Student: The target is an AsnC/Lrp ligand binding domain-containing transcription regulator from Nitrososphaerota, and the binder is an antibody Fv.

Target: MENLFSTAFVLIMCKQDSATDVTNQLDDIDTVKEITTVDGPWRMIVKLESSNLDHIRDAIRYKLRRISGIETTLTLVKYMQ

Starting design: VH: EVQLVQSGAEVKKPGASVKVSCKASGYTLTYYLMHWVRQAPGQGLEWIGYIFSYLDHTTYRRKFQGRVTMTADTSTSTVYMELSSLRSEDTAVYYCARGLLTRGGASGFDYWGQGTLVTVSS VL: DVQVTQSPSSLSASVGDRVTITCRSSQSSESGLDPPQLSWYLHKPGKAPQLLIYEVSTRLSGVPDRFSGSGSGTDFTLTISSLQPEDFATYYCQQSLDNRPTFGQGTKVEIK

How does it sit?

Tutor: Every structure and binding effect here is a computed estimate, not a measurement. Numbering is sequential along each chain, with binder residues marked heavy or light.

Heavy Tyr31, Leu33, Phe52, Tyr54 and Leu101 cover the target's Leu11, Pro41, Trp42 and Leu74, while heavy Thr102 pairs backbones with target Thr73. Light Leu33 lies between a target helix and strand, and light Glu30 and Asp34 form salt bridges with target Arg61 and Arg65, respectively.

Student: Say we engineer in light p.Ser29Asp. Gain, loss, or no real change in predicted binding?

Tutor: No real change, so the parent sequence, our best so far, stays. Serine only grazes target Arg61; aspartate adds a backbone hydrogen bond to it, but no salt bridge.

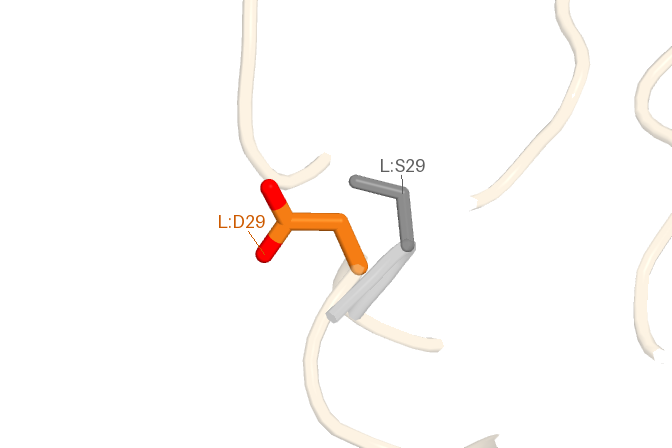
Light p.Ser29Asp, old side chain gray and new orange, with no target residue (blue in other close-ups) near enough to draw. In every panel, a dashed line is a polar contact in that particular model; the discussion ignores those that don't recur across predictions.

Student: True or false: heavy p.Tyr31Met strengthens predicted binding.

Tutor: True, and it joins the parent sequence. Methionine keeps tyrosine's contact with target Pro41 and also reaches Met13 on a strand, so a flexible hydrophobic chain may fit better. Heavy Thr30 and Tyr54 gain hydrogen bonds to target Trp42 and Asp39, respectively.

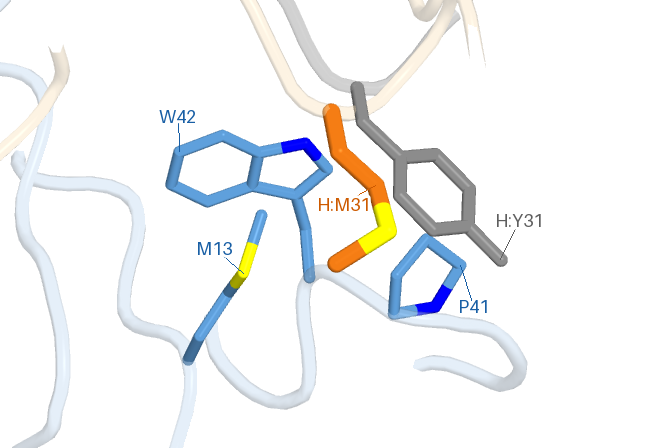
Heavy p.Tyr31Met with target Met13, Pro41 and Trp42.

Student: What's the predicted effect of heavy p.Tyr54Ile/p.Arg103Leu?

Tutor: Negative. Isoleucine trades target Leu11 and the Asp39 bond for Pro41. Leucine loses arginine's hydrogen bonds to the backbone of target Arg65, Ile67 and Ile70, and heavy Thr102 loses its backbone pairing. This design cannot apportion the blame.

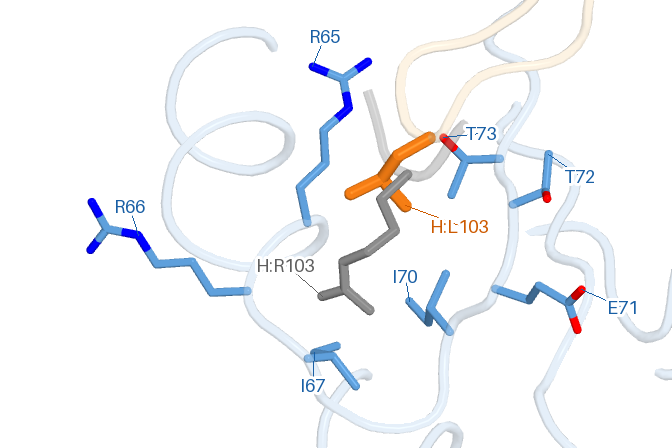
Heavy p.Arg103Leu with target Arg65, Ile67, Ile70 and Thr73.

Student: Say we introduce light p.Ser31Tyr. Gain, loss, or no real change?

Tutor: A large predicted loss. Serine hardly meets the target, whereas tyrosine presses against its Arg61 and Arg65. Heavy-chain contacts with target Leu76 appear, but the heavy Thr30 and Thr102 hydrogen bonds vanish, suggesting that the ring shifts the whole binder.

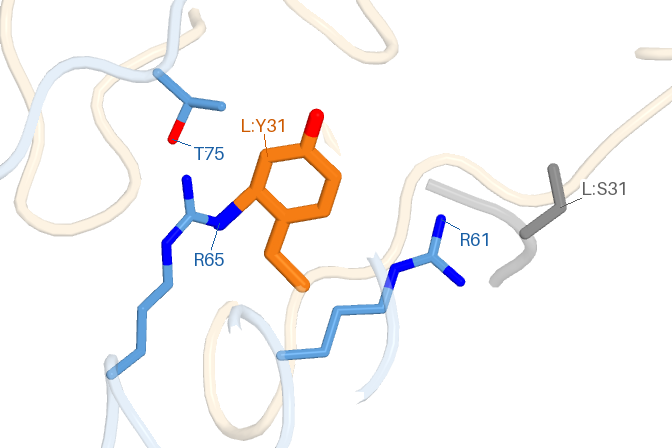
Light p.Ser31Tyr with target Arg61, Arg65 and Thr75, the old binder overlaid on the new pose.

Student: True or false: heavy p.Leu33Ile/p.Tyr54Phe strengthens binding.

Tutor: False; modelled binding weakens. Isoleucine still meets target Leu74. Phenylalanine keeps target Leu11 and Trp42 and adds Val38, but lacks the hydroxyl for the Asp39 backbone bond. Either mutation could be responsible.

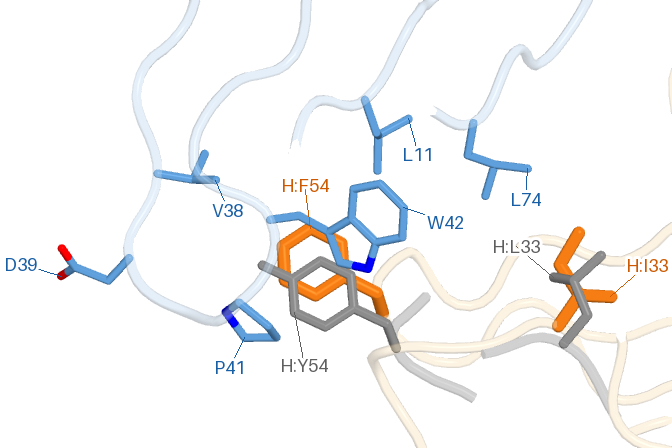
Heavy p.Leu33Ile/p.Tyr54Phe with target Leu11, Val38, Asp39, Trp42 and Leu74.

Student: What's the expected effect of light p.Pro35Asp?

Tutor: Neutral. Proline rests against target Arg61 and Arg65, while aspartate scarcely reaches them despite its complementary charge. Hydrogen bonds to target Asp39 and Thr75 go, and light Leu33 gains one to Arg65. The parent sequence stays.

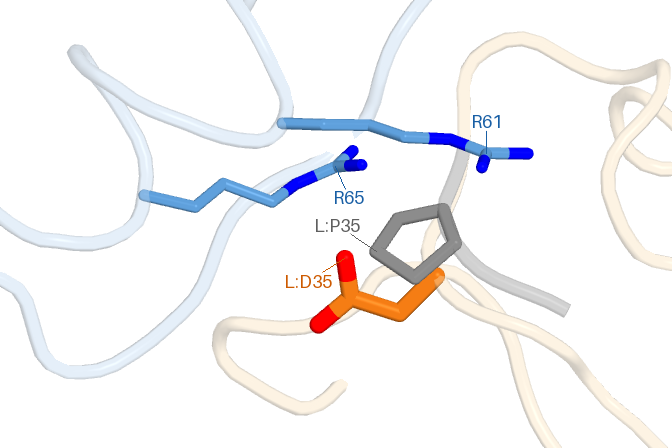
Light p.Pro35Asp with target Arg61 and Arg65.

Student: Say we combine heavy p.Ala106Ser with light p.Glu30Asp. Gain, loss, or neither?

Tutor: No real change is predicted, and neither is kept. Heavy position 106 remains peripheral. The shorter aspartate retains the backbone hydrogen bond to target Arg61 but loses the salt bridge, which therefore seems dispensable.

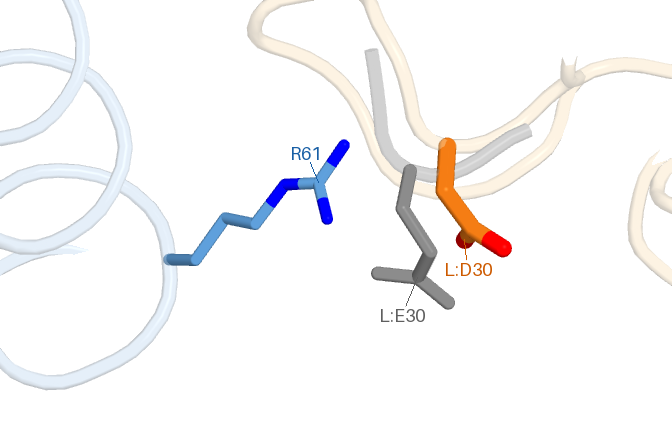
Light p.Glu30Asp with target Arg61.

Student: True or false: light p.Gly32Ala improves binding.

Tutor: False; predicted binding gets weaker. The backbone hydrogen bond to target Arg61 survives, and the contacts don't explain the decline.

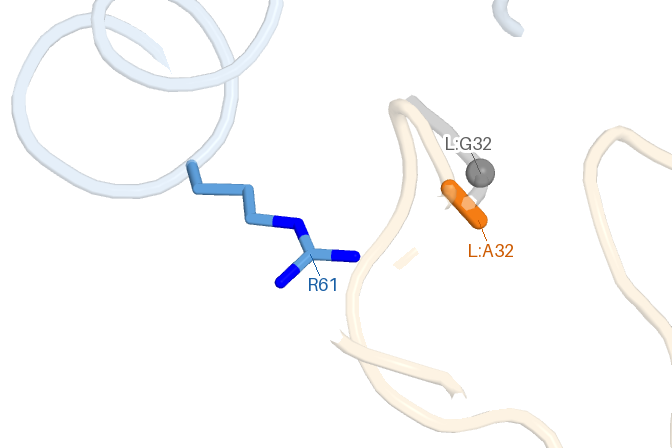
Light p.Gly32Ala with target Arg61.

Student: What's the computed effect of heavy p.Arg103Leu with light p.Arg100Leu?

Tutor: Neutral, so the parent sequence stands. Heavy Leu103 keeps its own backbone's bonds and replaces arginine's side-chain bonds with packing against target Arg65 and Ile70. Light position 100 loses only a glancing contact with target Tyr79. This hints that heavy p.Tyr54Ile is the costlier part of the earlier pair, though neither design isolates it.

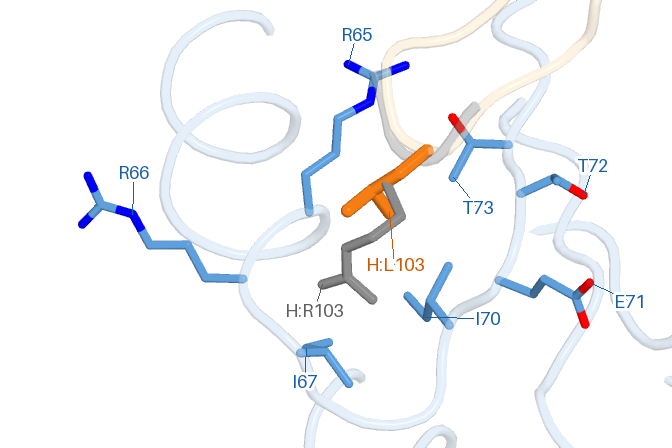
Heavy p.Arg103Leu with target Arg65, Ile67, Ile70 and Thr73.

Student: Say we engineer in light p.Leu33Phe. Gain, loss, or no real change?

Tutor: A predicted gain, carried into the parent sequence. Phenylalanine keeps leucine's contacts with Leu53, Arg57 and Ile60 on the target's helix and Thr75 and Val77 on its strand, adding Ile56 and a backbone hydrogen bond to Arg65. Fuller occupation of this largely hydrophobic pocket probably outweighs the lost hydrogen bonds to target Asp39 and Thr75.

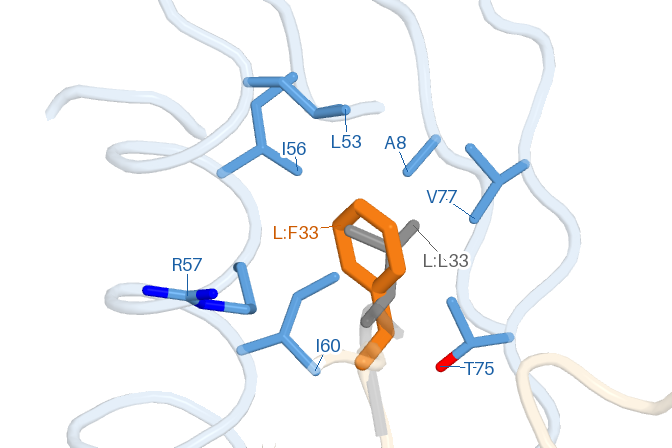
Light p.Leu33Phe with target Leu53, Ile56, Arg57, Ile60, Thr75 and Val77.

Student: True or false: heavy p.Gly104Trp strengthens binding.

Tutor: False; it is expected to weaken. Glycine skims target Arg65 and Thr73. Tryptophan leans on Arg65, but heavy Arg103 loses its backbone bond to that residue, perhaps because the bulk distorts the binder's loop.

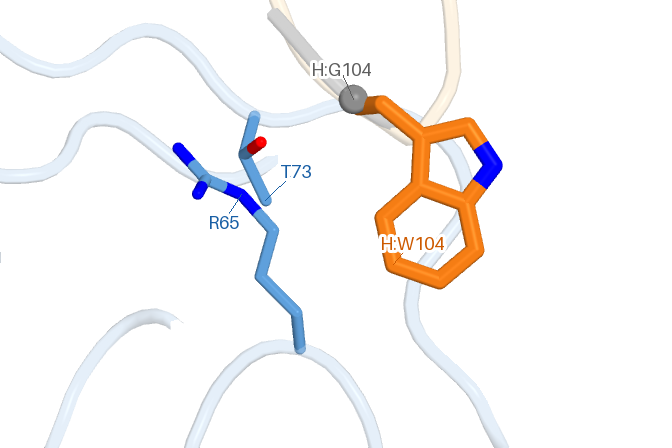
Heavy p.Gly104Trp with target Arg65 and Thr73.

Student: A verdict on the predicted effect of light p.Glu30Asp/p.Phe33Leu?

Tutor: Negative. Aspartate keeps the salt bridge to target Arg61 this time, while leucine lets go of target Ile56 and Ile60. Light Asp34 regains its bond to target Thr75, but apparently that cannot offset the emptier pocket.

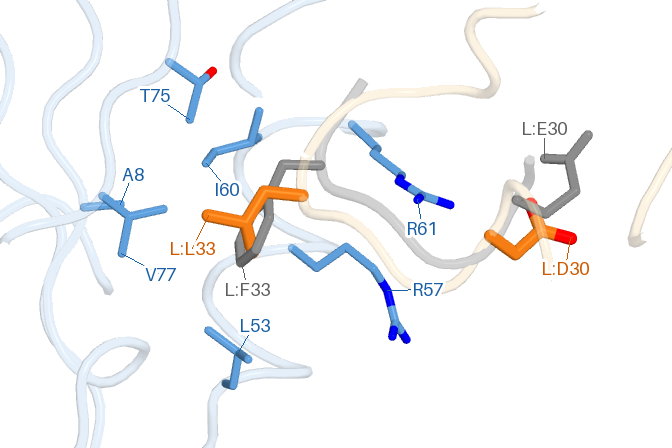
Light p.Glu30Asp/p.Phe33Leu with target Leu53, Arg57, Ile60, Arg61 and Val77.

Student: Say we introduce light p.Ser31Gln/p.Gly32Phe. Gain, loss, or no real change?

Tutor: A computed gain, and both enter the parent sequence. Glutamine, like serine, only brushes target Arg57, and phenylalanine keeps glycine's backbone bond to target Arg61. Light Ser29 gains a backbone bond to Arg61, light Glu30 loses its salt bridge, and light Asp98 settles against target Tyr79. The benefit may come indirectly through loop shape, and neither mutation can claim it alone.

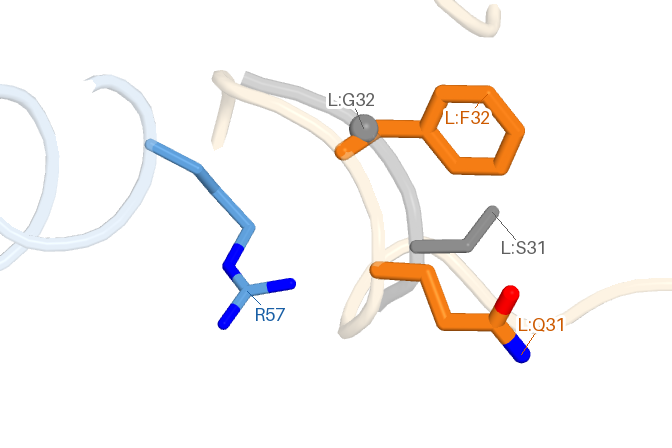
Light p.Ser31Gln/p.Gly32Phe with target Arg57.

Student: True or false: heavy p.Leu33Ile/p.Tyr54Phe strengthens binding in this parent sequence.

Tutor: False; predicted binding is far weaker. Isoleucine closes in on target Leu74, which leucine now only grazes, and phenylalanine again adds target Val38. Yet light Asp98 loses its packing against target Tyr79, so local gains may come at a cost elsewhere.

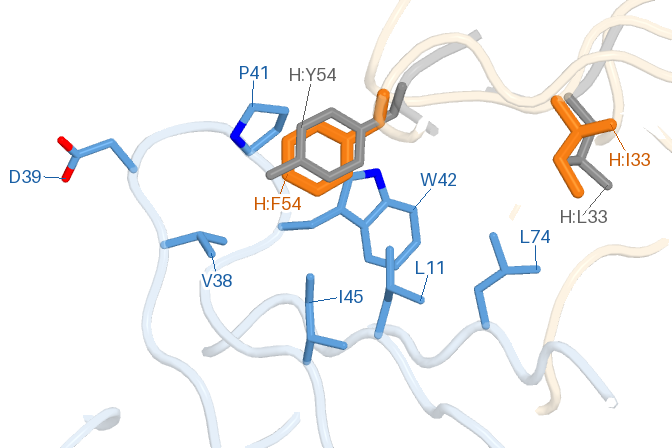
Heavy p.Leu33Ile/p.Tyr54Phe with target Leu11, Val38, Trp42 and Leu74.

Student: And the modelled effect of heavy p.Leu33Ile alone?

Tutor: Negative. Again the contact with target Leu74 tightens and the packing against Tyr79 goes. Branching nearer the backbone may nudge the binder. The decline is smaller than the pair's, suggesting that heavy p.Tyr54Phe adds harm of its own.

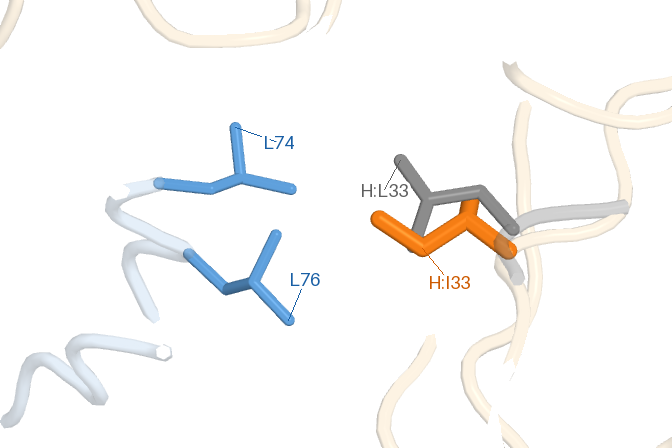
Heavy p.Leu33Ile with target Leu74 and Leu76, the old binder overlaid on the new pose.

Student: Say we engineer in light p.Leu97Tyr. Gain, loss, or no real change?

Tutor: A large predicted loss. Neither residue contacts the target consistently, but neighbouring light Asp98 stops resting against target Tyr79. Leucine may support that loop's shape, although direct contacts don't explain so large an effect.

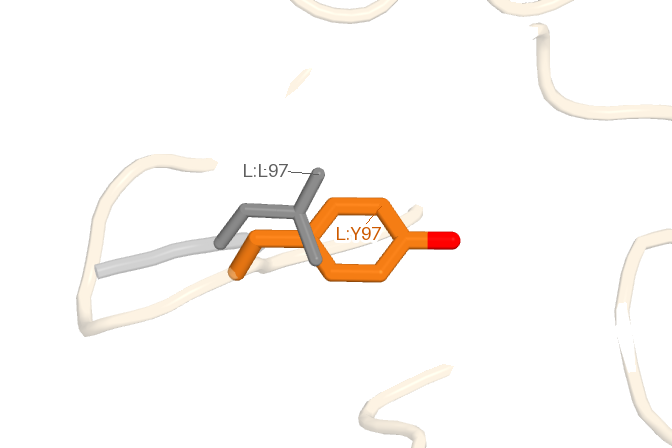
Light p.Leu97Tyr, with no target residue near enough to draw.

Student: Which design comes out best overall?

Tutor: The one carrying heavy p.Tyr31Met and light p.Ser31Gln/p.Gly32Phe/p.Leu33Phe. It is predicted to bind far better than the start, with a confidently modelled interface.

Final design: VH: EVQLVQSGAEVKKPGASVKVSCKASGYTLTMYLMHWVRQAPGQGLEWIGYIFSYLDHTTYRRKFQGRVTMTADTSTSTVYMELSSLRSEDTAVYYCARGLLTRGGASGFDYWGQGTLVTVSS VL: DVQVTQSPSSLSASVGDRVTITCRSSQSSEQFFDPPQLSWYLHKPGKAPQLLIYEVSTRLSGVPDRFSGSGSGTDFTLTISSLQPEDFATYYCQQSLDNRPTFGQGTKVEIK

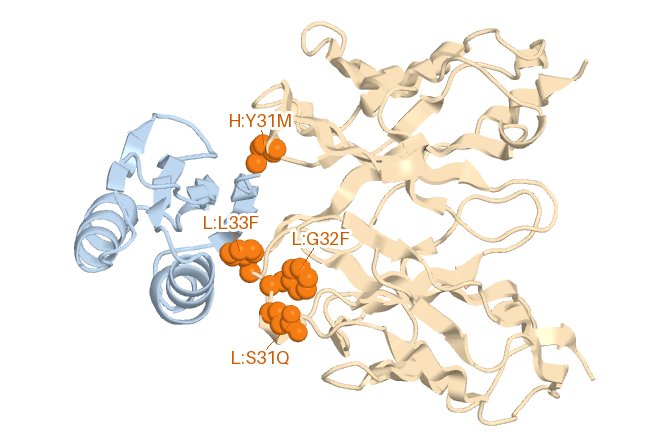
The final complex, target pale blue and binder pale orange, with side chains that differ from the start as orange spheres.

Student: What does this target want from a binder?

Tutor: The predictions favor well-fitted hydrophobic side chains at two sites. The target's pocket around Ile56, Ile60 and Val77 prefers phenylalanine to leucine at light 33. Its surface around Leu11, Met13, Trp42 and Leu74 suits flexible methionine at heavy 31, leucine at heavy 33 and tyrosine at heavy 54.

The favored design also keeps heavy Thr102 paired with target Thr73, light-chain backbone bonds to target Arg61, and acidic light Asp34 against target Arg65. Light Gln31 and Phe32 are favored together, while the salt bridge to target Arg61 appears optional.

The predictions argue against tyrosine at light 31 or 97, tryptophan at heavy 104, isoleucine at heavy 33 and alanine at light 32. Several of these add local packing while contacts elsewhere disappear, so added bulk is favored where it fills the pocket and preserves the backbone pairing.